# Redesigning an antibody against a Thalassoglobus E2 subunit

The surface this antibody Fv covered was a patch of short strands and loops, with aromatic and aliphatic side chains among serines, lysines and acidic residues. It belongs to branched-chain alpha-keto acid dehydrogenase subunit E2 from Thalassoglobus.

Target sequence, possibly a single domain: MTQDPFSEEIQQVTVPDLGTENRPVSLVNWLVSPDAKVIAGERIAELLVDSTLFHLESEHNGRLKKYLVPSGVEVQTGDFIAEIEVEKAEEY

Starting antibody: VH: EVQLVESGGGLVQPGGSLRLSCAASGFTVSDYDMTWVRQAPGKGLEWVSYIQKGRGWTYYADSVKGRFTISRDNSKNTLYLQMNSLRAEDTAVYYCARGSPEGYSFFFDVWGQGTLVTVSS VL: DIQMTQSPSSLSASVGDRVTITCQASQDIRNMLNWYQQKPGKAPKLLIYDISKLHTGVPSRFSGSGSGTDFTFTISSLQPEDIATYYCQQTLFVPFTFGQGTKVEIK

Predicted complex (target, then binder):
């Protein structure tokens, strides 16, 4: 093994393509706090397009490290909005 | 030395316009989120506007939305606040402030000295 | 908008006293709560961010605690140079709102 087994991977969370073309997406609420543990599939934010609410889910087990944008702002598809510290278990 | 210096305040009539400048030294403005905060005489702090580093997305308090525009000129290392359709309630000392250099930051760690804007007939 | 309510609006205390200021948010703001000090005629200065983390160079007599909607700022032993107005600020939701301030004076 050539890697540091205690290294943690940071993954960026992006606004997904919601099929809304270039219409503005609002990040209306964060559902988990910074430094909170998250599991894959857990709802982490609420995104609003027009009158339709979408739940953004974590793709990883790990820890929400920080928000990159506050609640109540407009974002676009592909914007980075959070960082997740992915906890990878490595077998010896 | 890291420093912010505001200028451009003054006396203006209601409905008038004014542009505030915030000159930065000791750091590059485009590397940081930047903000404007105001304080009416004898009153508390009120957040006014915010510009995100990178894409430069802007956010405004409802009380100024549509009337004020935050911007920056990276070649001059300067932040601006264009204030239009000024009202008496916009009378305040206006501060610019800097966010953290490492990623997104919602706290403001470096502040200028402020510049006074007075809106009166 | 999130309303931030500080208590008290002002207080007077002696050098060496423990001073406590509270801040209440109108809804859950997670840990997104900062404290600023503003001395007369000066710009605000960041003291504490994310509830309890001291900004670089801030004396250890300053501390913060709380969660969710109820937060506390403490000066463990008031010093003459601590005469100022103190503000809490939430930064979870735009607009980023400040409390109305707490003026601290020496008796």
């Amino acid at each position: 093994m050539t890697q540091d087994p205690f290294s943690e991977e940071i993954q960026q969370v992006t606004v997904p393509d919601l099929g809304t073309e270039n219409r503005p997406v609002s990040l209306v609420n964060w559902l988990v706090s910074p430094d909170a543990k998250v599991i894959a599939g857990e709802r982490i934010a609420e995104l609003l397009v027009d009158s339709t609410l979408f739940h953004l889910e974590s793709e990883h087990n790990g820890r929400l490290k920080k928000y990159l944008v506050p609640s109540g702002v407009e974002v676009q598809t592909g914007d980075f909005i959070a960082e997740i510290e992915v906890e990878k278990a490595e077998e010896y | 030395e890291v420093q912010l210096v505001e200028s451009g305040g003054g006396l203006v009539q209601p409905g008038g316009s004014l542009r505030l400048s915030c000159a930065a030294s000791g750091f590059t403005v485009s590397d940081y989120d930047m903000t404007w905060v105001r304080q009416a005489p004898g009153k508390g702090l009120e957040w006014v506007s915010y510009i995100q580093k990178g894409r430069g997305w802007t956010y405004y308090a409802d009380s100024v939305k549509g009337r004020f525009t935050i911007s920056r000129d990276n070649s001059k290392n300067t932040l601006y606040l264009q204030m239009n359709s000024l009202r008496a309630e916009d009378t305040a000392v206006y501060y610019c402030a800097r966010g953290s250099p490492e990623g997104y930051s919602f706290f403001f760690d470096v502040w200028g000295q402020g510049t006074l804007v007075t809106v009166s007939s | 908008d999130i309303q931030m309510t500080q208590s008290p609006s002002s207080l007077s205390a002696s050098v060496g006293d423990r001073v406590t200021i509270t801040c209440q948010a109108s809804q859950d703001i997670r840990n997104m709560l900062n404290w600023y000090q503003q001395k007369p005629g000066k710009a605000p200065k960041l003291l504490i961010y994310d509830i309890s983390k001291l900004h670089t160079g801030v004396p250890s007599r300053f501390s913060g605690s709380g969660s969710g909607t109820d937060f506390t700022f403490t000066i463990s032993s008031l010093q003459p140079e601590d005469i100022a107005t103190y503000y809490c600020q939430q930064t979870l939701f735009v607009p980023f709102t400040f409390g109305q301030g707490t003026k601290v004076e020496i008796k």

All structures and binding changes here come from a model's predictions of each variant's interface, not from measurements. HC and LC mark heavy- and light-chain residues, numbered sequentially along each chain; unmarked residues are the target's. Each step modified the incumbent, the best design so far.

Step 1. HC Y59→W enlarged a ring resting on V73, and LC F93→L removed one against S71. The pair scored below the starting design, which stayed. No reliable complex emerged to show why.

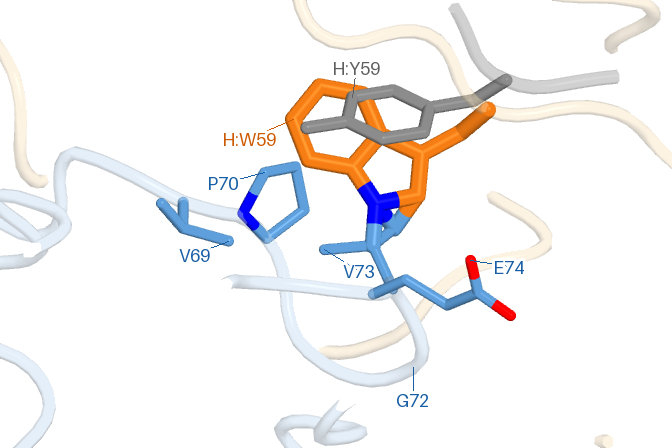
HC Y59→W near V73 and E74, with the old side chain gray, the new one orange and target residues blue. Each close-up shows one of several predicted models, with close polar atoms joined by dashes; a bond that most other predictions lack is treated as absent in the text.

Step 2. HC G103→E added charge where glycine grazed K66, while HC F106→W enlarged the ring on V69 and P70. Predicted affinity hardly moved, and the incumbent remained. The tryptophan spanned Y67 through P70, and the glutamate paired with K65 but sat near the like-charged E83. HC R55 also lost its salt bridge to D79, so gains and losses may have cancelled.

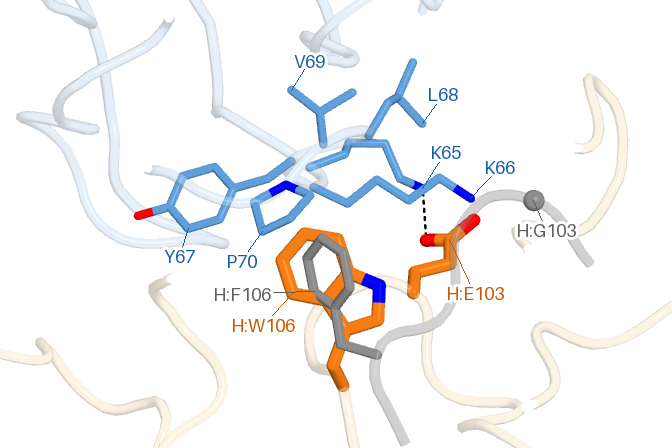
HC F106→W and HC G103→E along K65 through P70.

Step 3. LC R30→K replaced an arginine that touched S33 and hydrogen-bonded to the W30 backbone; LC F93→E replaced the ring on S71. Predicted affinity increased greatly, and both were kept. The new residues still touched S33 and S71, HC Y104 reached D35, and the LC L92 backbone gained a hydrogen bond to S71. Glutamate may suit this polar spot better than phenylalanine, though neither substitution was tested alone.

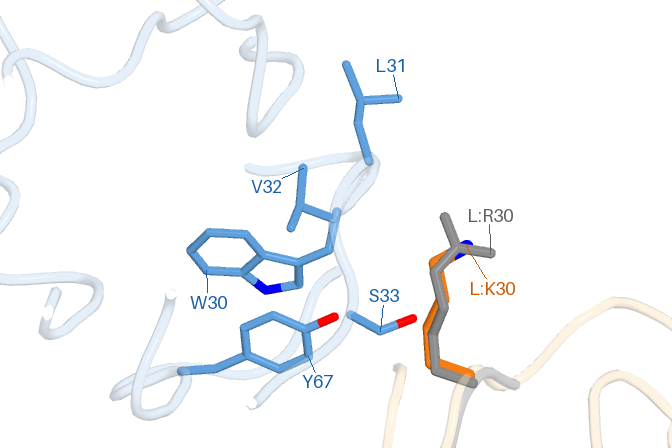
LC R30→K beside W30, L31 and S33.

Step 4. HC P101→V changed a residue whose backbone bonded to K66, and LC K30→L removed the charge beside S33. The variant scored far below the incumbent. The K66 bond survived and leucine touched W30 and S33, but LC N31 lost P34 and LC L92 lost Y67, suggesting a poorer fit of the light-chain loops.

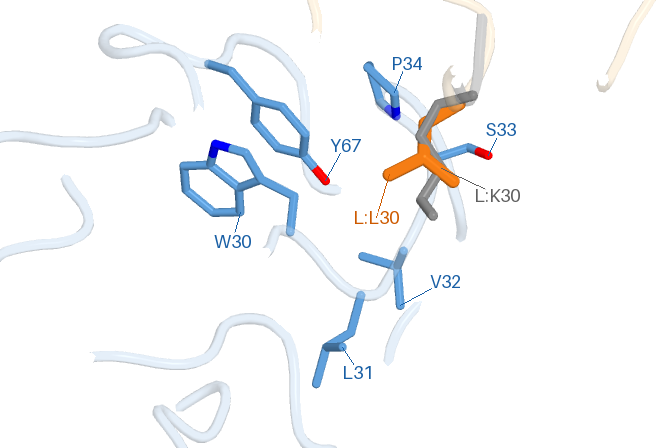
LC K30→L near W30, S33 and P34.

Step 5. HC Y104→V shrank a tyrosine that touched P34, D35 and K66 and hydrogen-bonded to D35. HC F106→V shrank the ring lying along Y67 through P70. Together they were computed to be highly unfavorable. The model could not place the antibody with confidence; valines were probably too short to cover either patch.

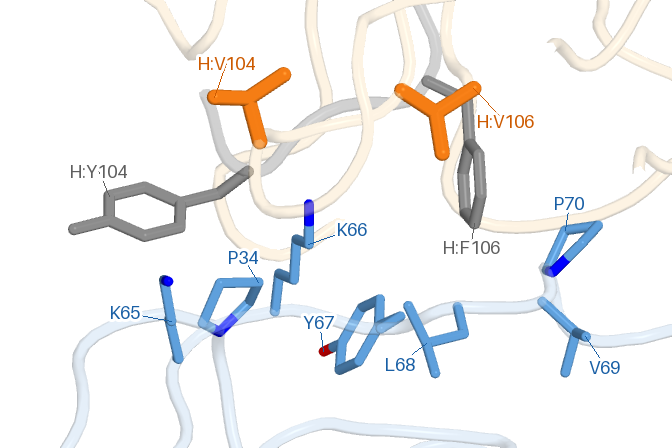
HC Y104→V and HC F106→V, overlaid on the earlier pose, with P34 and K65 through P70.

Step 6. HC R55→N shortened a side chain bonded to Q76 and salt-bridged to D79, while LC E93→Y returned a ring to S71. The combination was expected to reduce affinity sharply. Tyrosine gained a hydrogen bond to N29, but asparagine made no lasting contact and LC L92 lost a bond to S71. Those losses plausibly outweighed the gain.

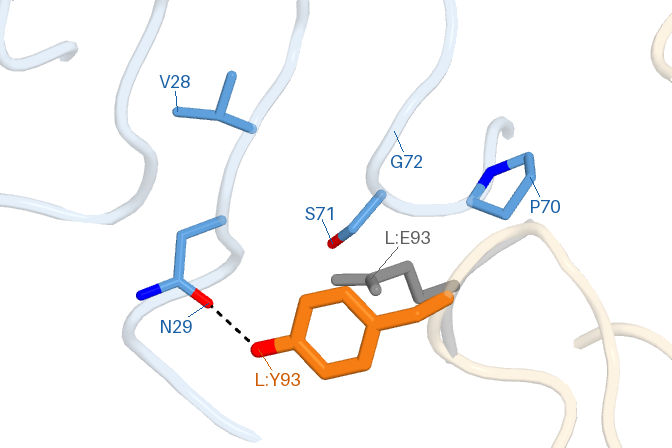
LC E93→Y near N29 and S71.

Step 7. HC P101→Y replaced the proline whose backbone bonded to K66, and LC E93→V put a branched, nonpolar group where glutamate met S71. Predicted affinity decreased steeply. With no dependable structure, lost loop rigidity or lost polarity could only be guessed at as causes.

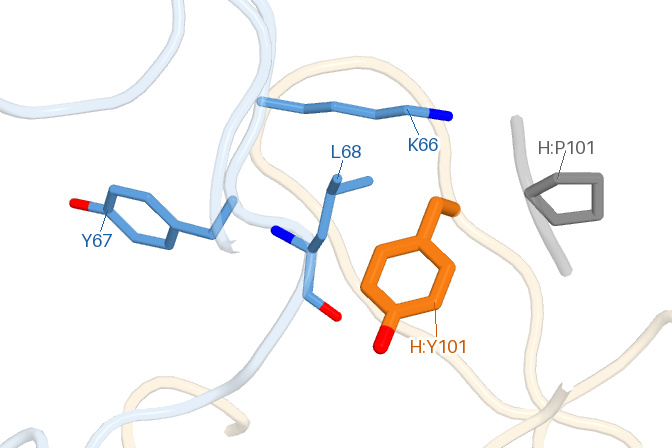
HC P101→Y, overlaid on the earlier pose, beside K66, Y67 and L68.

Step 8. HC W57→T removed the ring against Q76, and LC K30→I replaced the lysine on S33. This scored far below the incumbent. The binding geometry was uncertain, though threonine would presumably cover less of the target than tryptophan had.

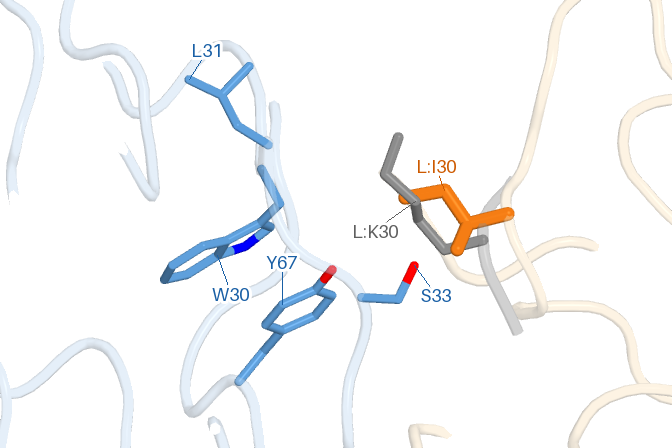
LC K30→I near W30, L31 and S33.

Step 9. HC Y104→M exchanged the ring on P34, D35 and K66 for a flexible chain, while LC F96→Y added a hydroxyl to the ring on P70. The result was computed to be strongly unfavorable. No trustworthy pose was found. Methionine could not replace the hydroxyl's bond to D35, and tyrosine may have crowded P70.

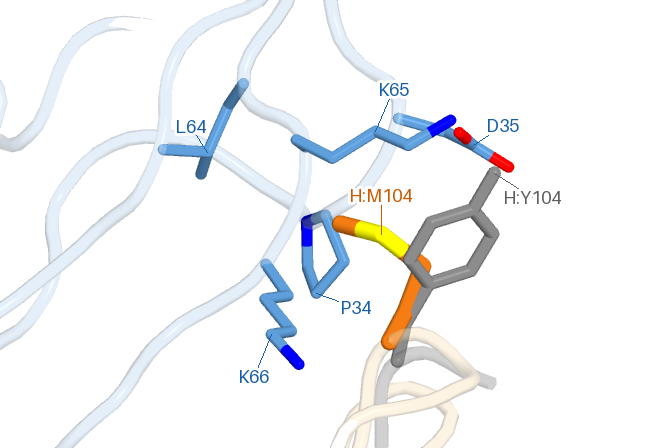
HC Y104→M near P34, D35 and K66.

Step 10. HC W57→Y changed the ring on Q76, and LC L92→F enlarged a residue touching W30 and Y67. The pair was expected to enhance affinity and became the incumbent. Tyrosine lay against E74 and hydrogen-bonded to Q76, while phenylalanine contacted W30, Y67 and S71. A hydroxyl among polar residues and a ring among aromatics may both have helped, although HC Y104 lost its packing against P34 and D35.

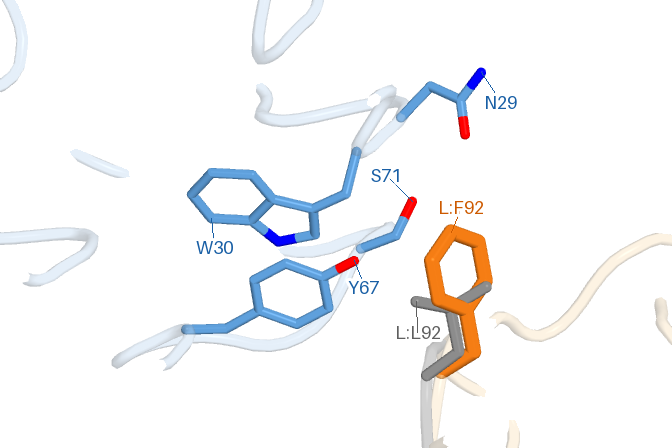
LC L92→F among N29, W30, Y67 and S71.

Step 11. HC R55→K shortened the salt-bridge partner of D79, and HC G103→A added a methyl where glycine brushed K66. Predicted affinity decreased. Lysine scarcely reached D79 and alanine only grazed Y67, suggesting that positive charge without arginine's reach was insufficient.

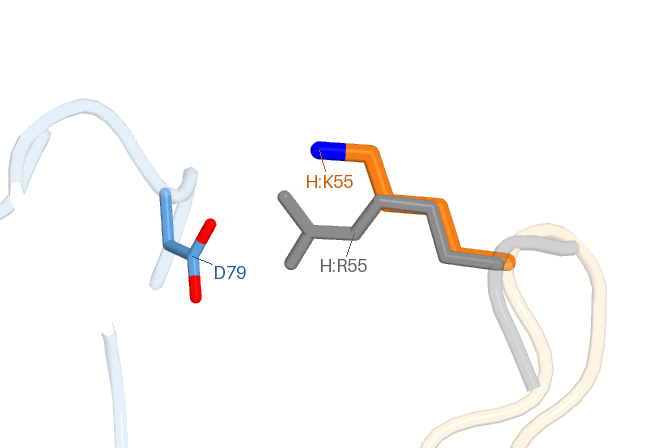
HC R55→K beside D79, with the earlier antibody overlaid on the new pose.

Step 12. LC M32→L altered a contact with Y67, and LC E93→D shortened the acid on S71. The variant scored about level with the incumbent and was not adopted. Leucine kept Y67, and aspartate hydrogen-bonded to S71 and the G72 backbone. LC F92 traded packing on S71 for another backbone bond. The new bonds may only have repaid the cost of displacing water.

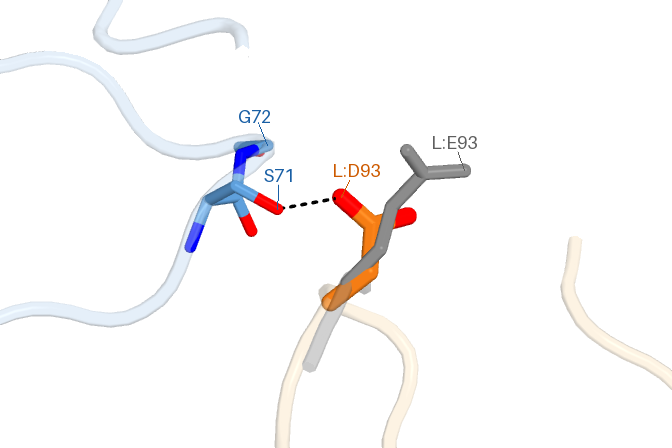
LC E93→D beside S71 and G72.

Step 13. LC T91→A trimmed a residue skimming P70, while LC V94→I enlarged one resting on P70 and V73. This was computed to be unfavorable. Isoleucine added G72 and the heavy chain gained contacts, but LC F92 lost Y67. Losing that aromatic contact may have mattered more than the additions.

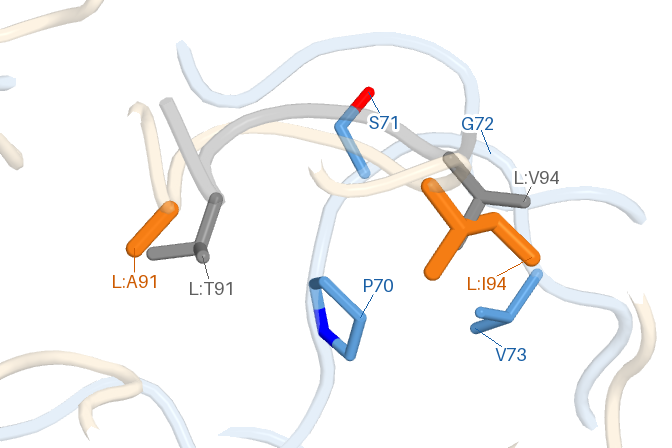
LC V94→I and LC T91→A along P70 through V73.

Step 14. LC K30→L replaced a lysine that now touched L31 and S33 and bonded to the W30 backbone. LC N31→F enlarged the residue against P34. Predicted affinity decreased greatly, and the pose was unresolved. Leucine's side chain cannot donate a hydrogen bond, which may have contributed, as may the added bulk next door.

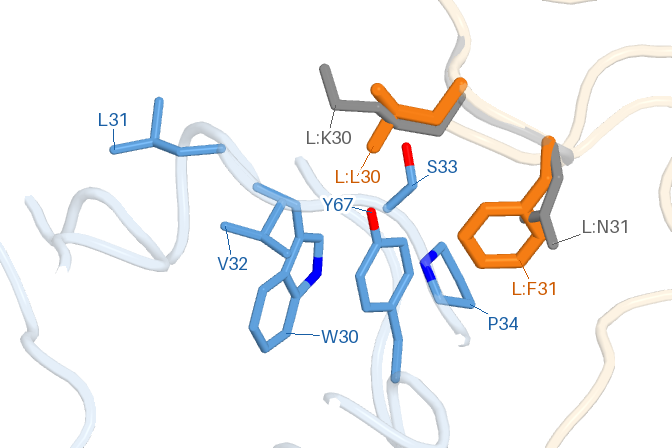
LC K30→L and LC N31→F, overlaid on the earlier pose, along W30 through P34.

Step 15. HC Q52→L replaced an amide at the edge of V69, and LC E93→D again shortened the acid on S71. The pair scored far below the incumbent. Aspartate repeated its bonds from step 12, while leucine merely brushed L68 and V69. That comparison cast suspicion on HC Q52→L, though the contacts did not explain the drop.

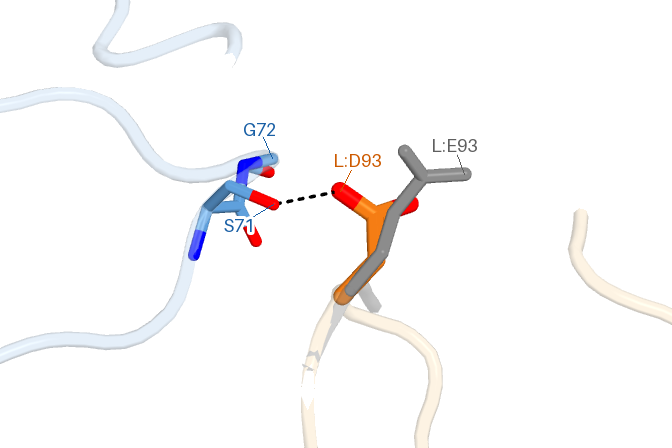
LC E93→D with S71 and G72.

Step 16. HC Y59→F removed the hydroxyl from a residue touching V73 and bonded to the E74 backbone. HC Y104→W enlarged a ring now only grazing K66. These were expected to reduce affinity substantially. Phenylalanine kept V73 but lost the bond; tryptophan met K66, while HC F106 lost L68. Either loss could have contributed.

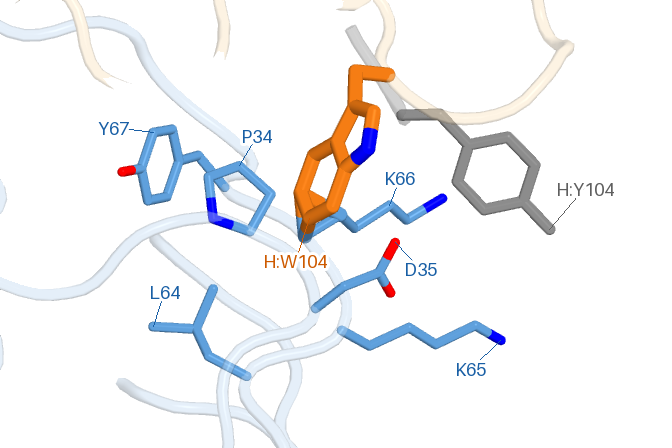
HC Y104→W near P34, D35 and K66.

Step 17. HC F107→G and HC F108→M replaced two rings with no consistent target contact. The variant scored above the incumbent and replaced it. Neither new residue made steady contact either, but HC Y104 regained P34, so the benefit may have come indirectly, through the shape of their shared loop.

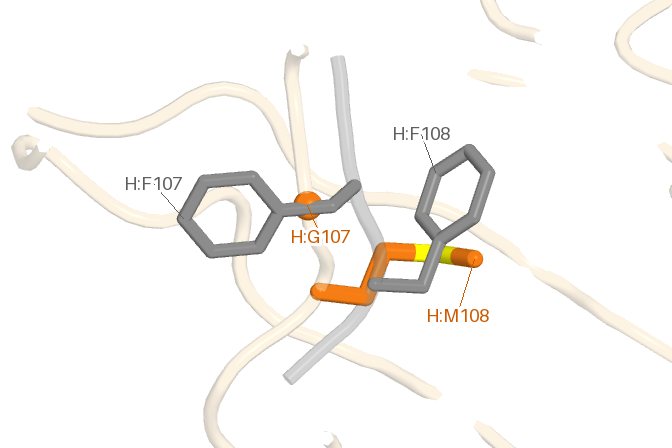
HC F107→G and HC F108→M, with no target residue close enough to draw.

The step 17 design was the best overall and scored far above the start. It carried HC W57→Y, HC F107→G, HC F108→M, LC R30→K, LC L92→F and LC F93→E.

Final antibody: VH: EVQLVESGGGLVQPGGSLRLSCAASGFTVSDYDMTWVRQAPGKGLEWVSYIQKGRGYTYYADSVKGRFTISRDNSKNTLYLQMNSLRAEDTAVYYCARGSPEGYSFGMDVWGQGTLVTVSS VL: DIQMTQSPSSLSASVGDRVTITCQASQDIKNMLNWYQQKPGKAPKLLIYDISKLHTGVPSRFSGSGSGTDFTFTISSLQPEDIATYYCQQTFEVPFTFGQGTKVEIK

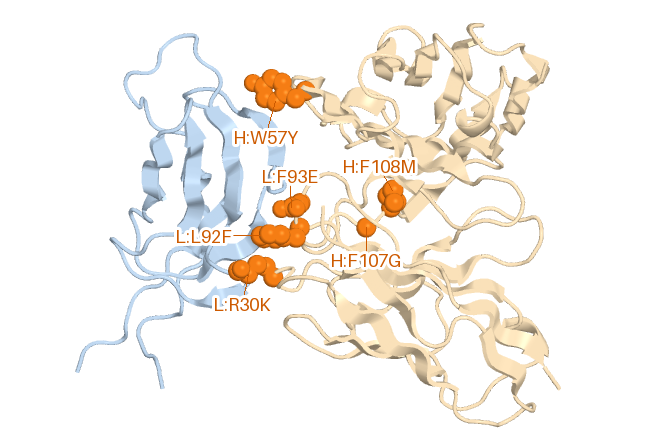
The final complex, with the target pale blue, the antibody pale orange and substituted side chains as orange spheres.

The predictions favored a binder that covered Y67 through V73 with nonpolar surface: HC F106 along Y67 to P70, LC F96 on P70, LC V94 on P70 and V73, and LC F92 against W30 and Y67. The backbones of LC F92 and LC V94 bonded to S71. Around that core, they favored side chains with polar tips: HC R55 and HC Y57, both ending up on D79, HC Y59 at the E74 backbone, HC Y104 by P34 and K66, LC K30 by S33, and an acid at LC position 93.

Because substitutions came in pairs, these individual preferences remain inferences. The variants to avoid, as predicted, were those that put nonpolar side chains at LC positions 30 or 93, shortened HC R55, or replaced HC Y59 or HC Y104.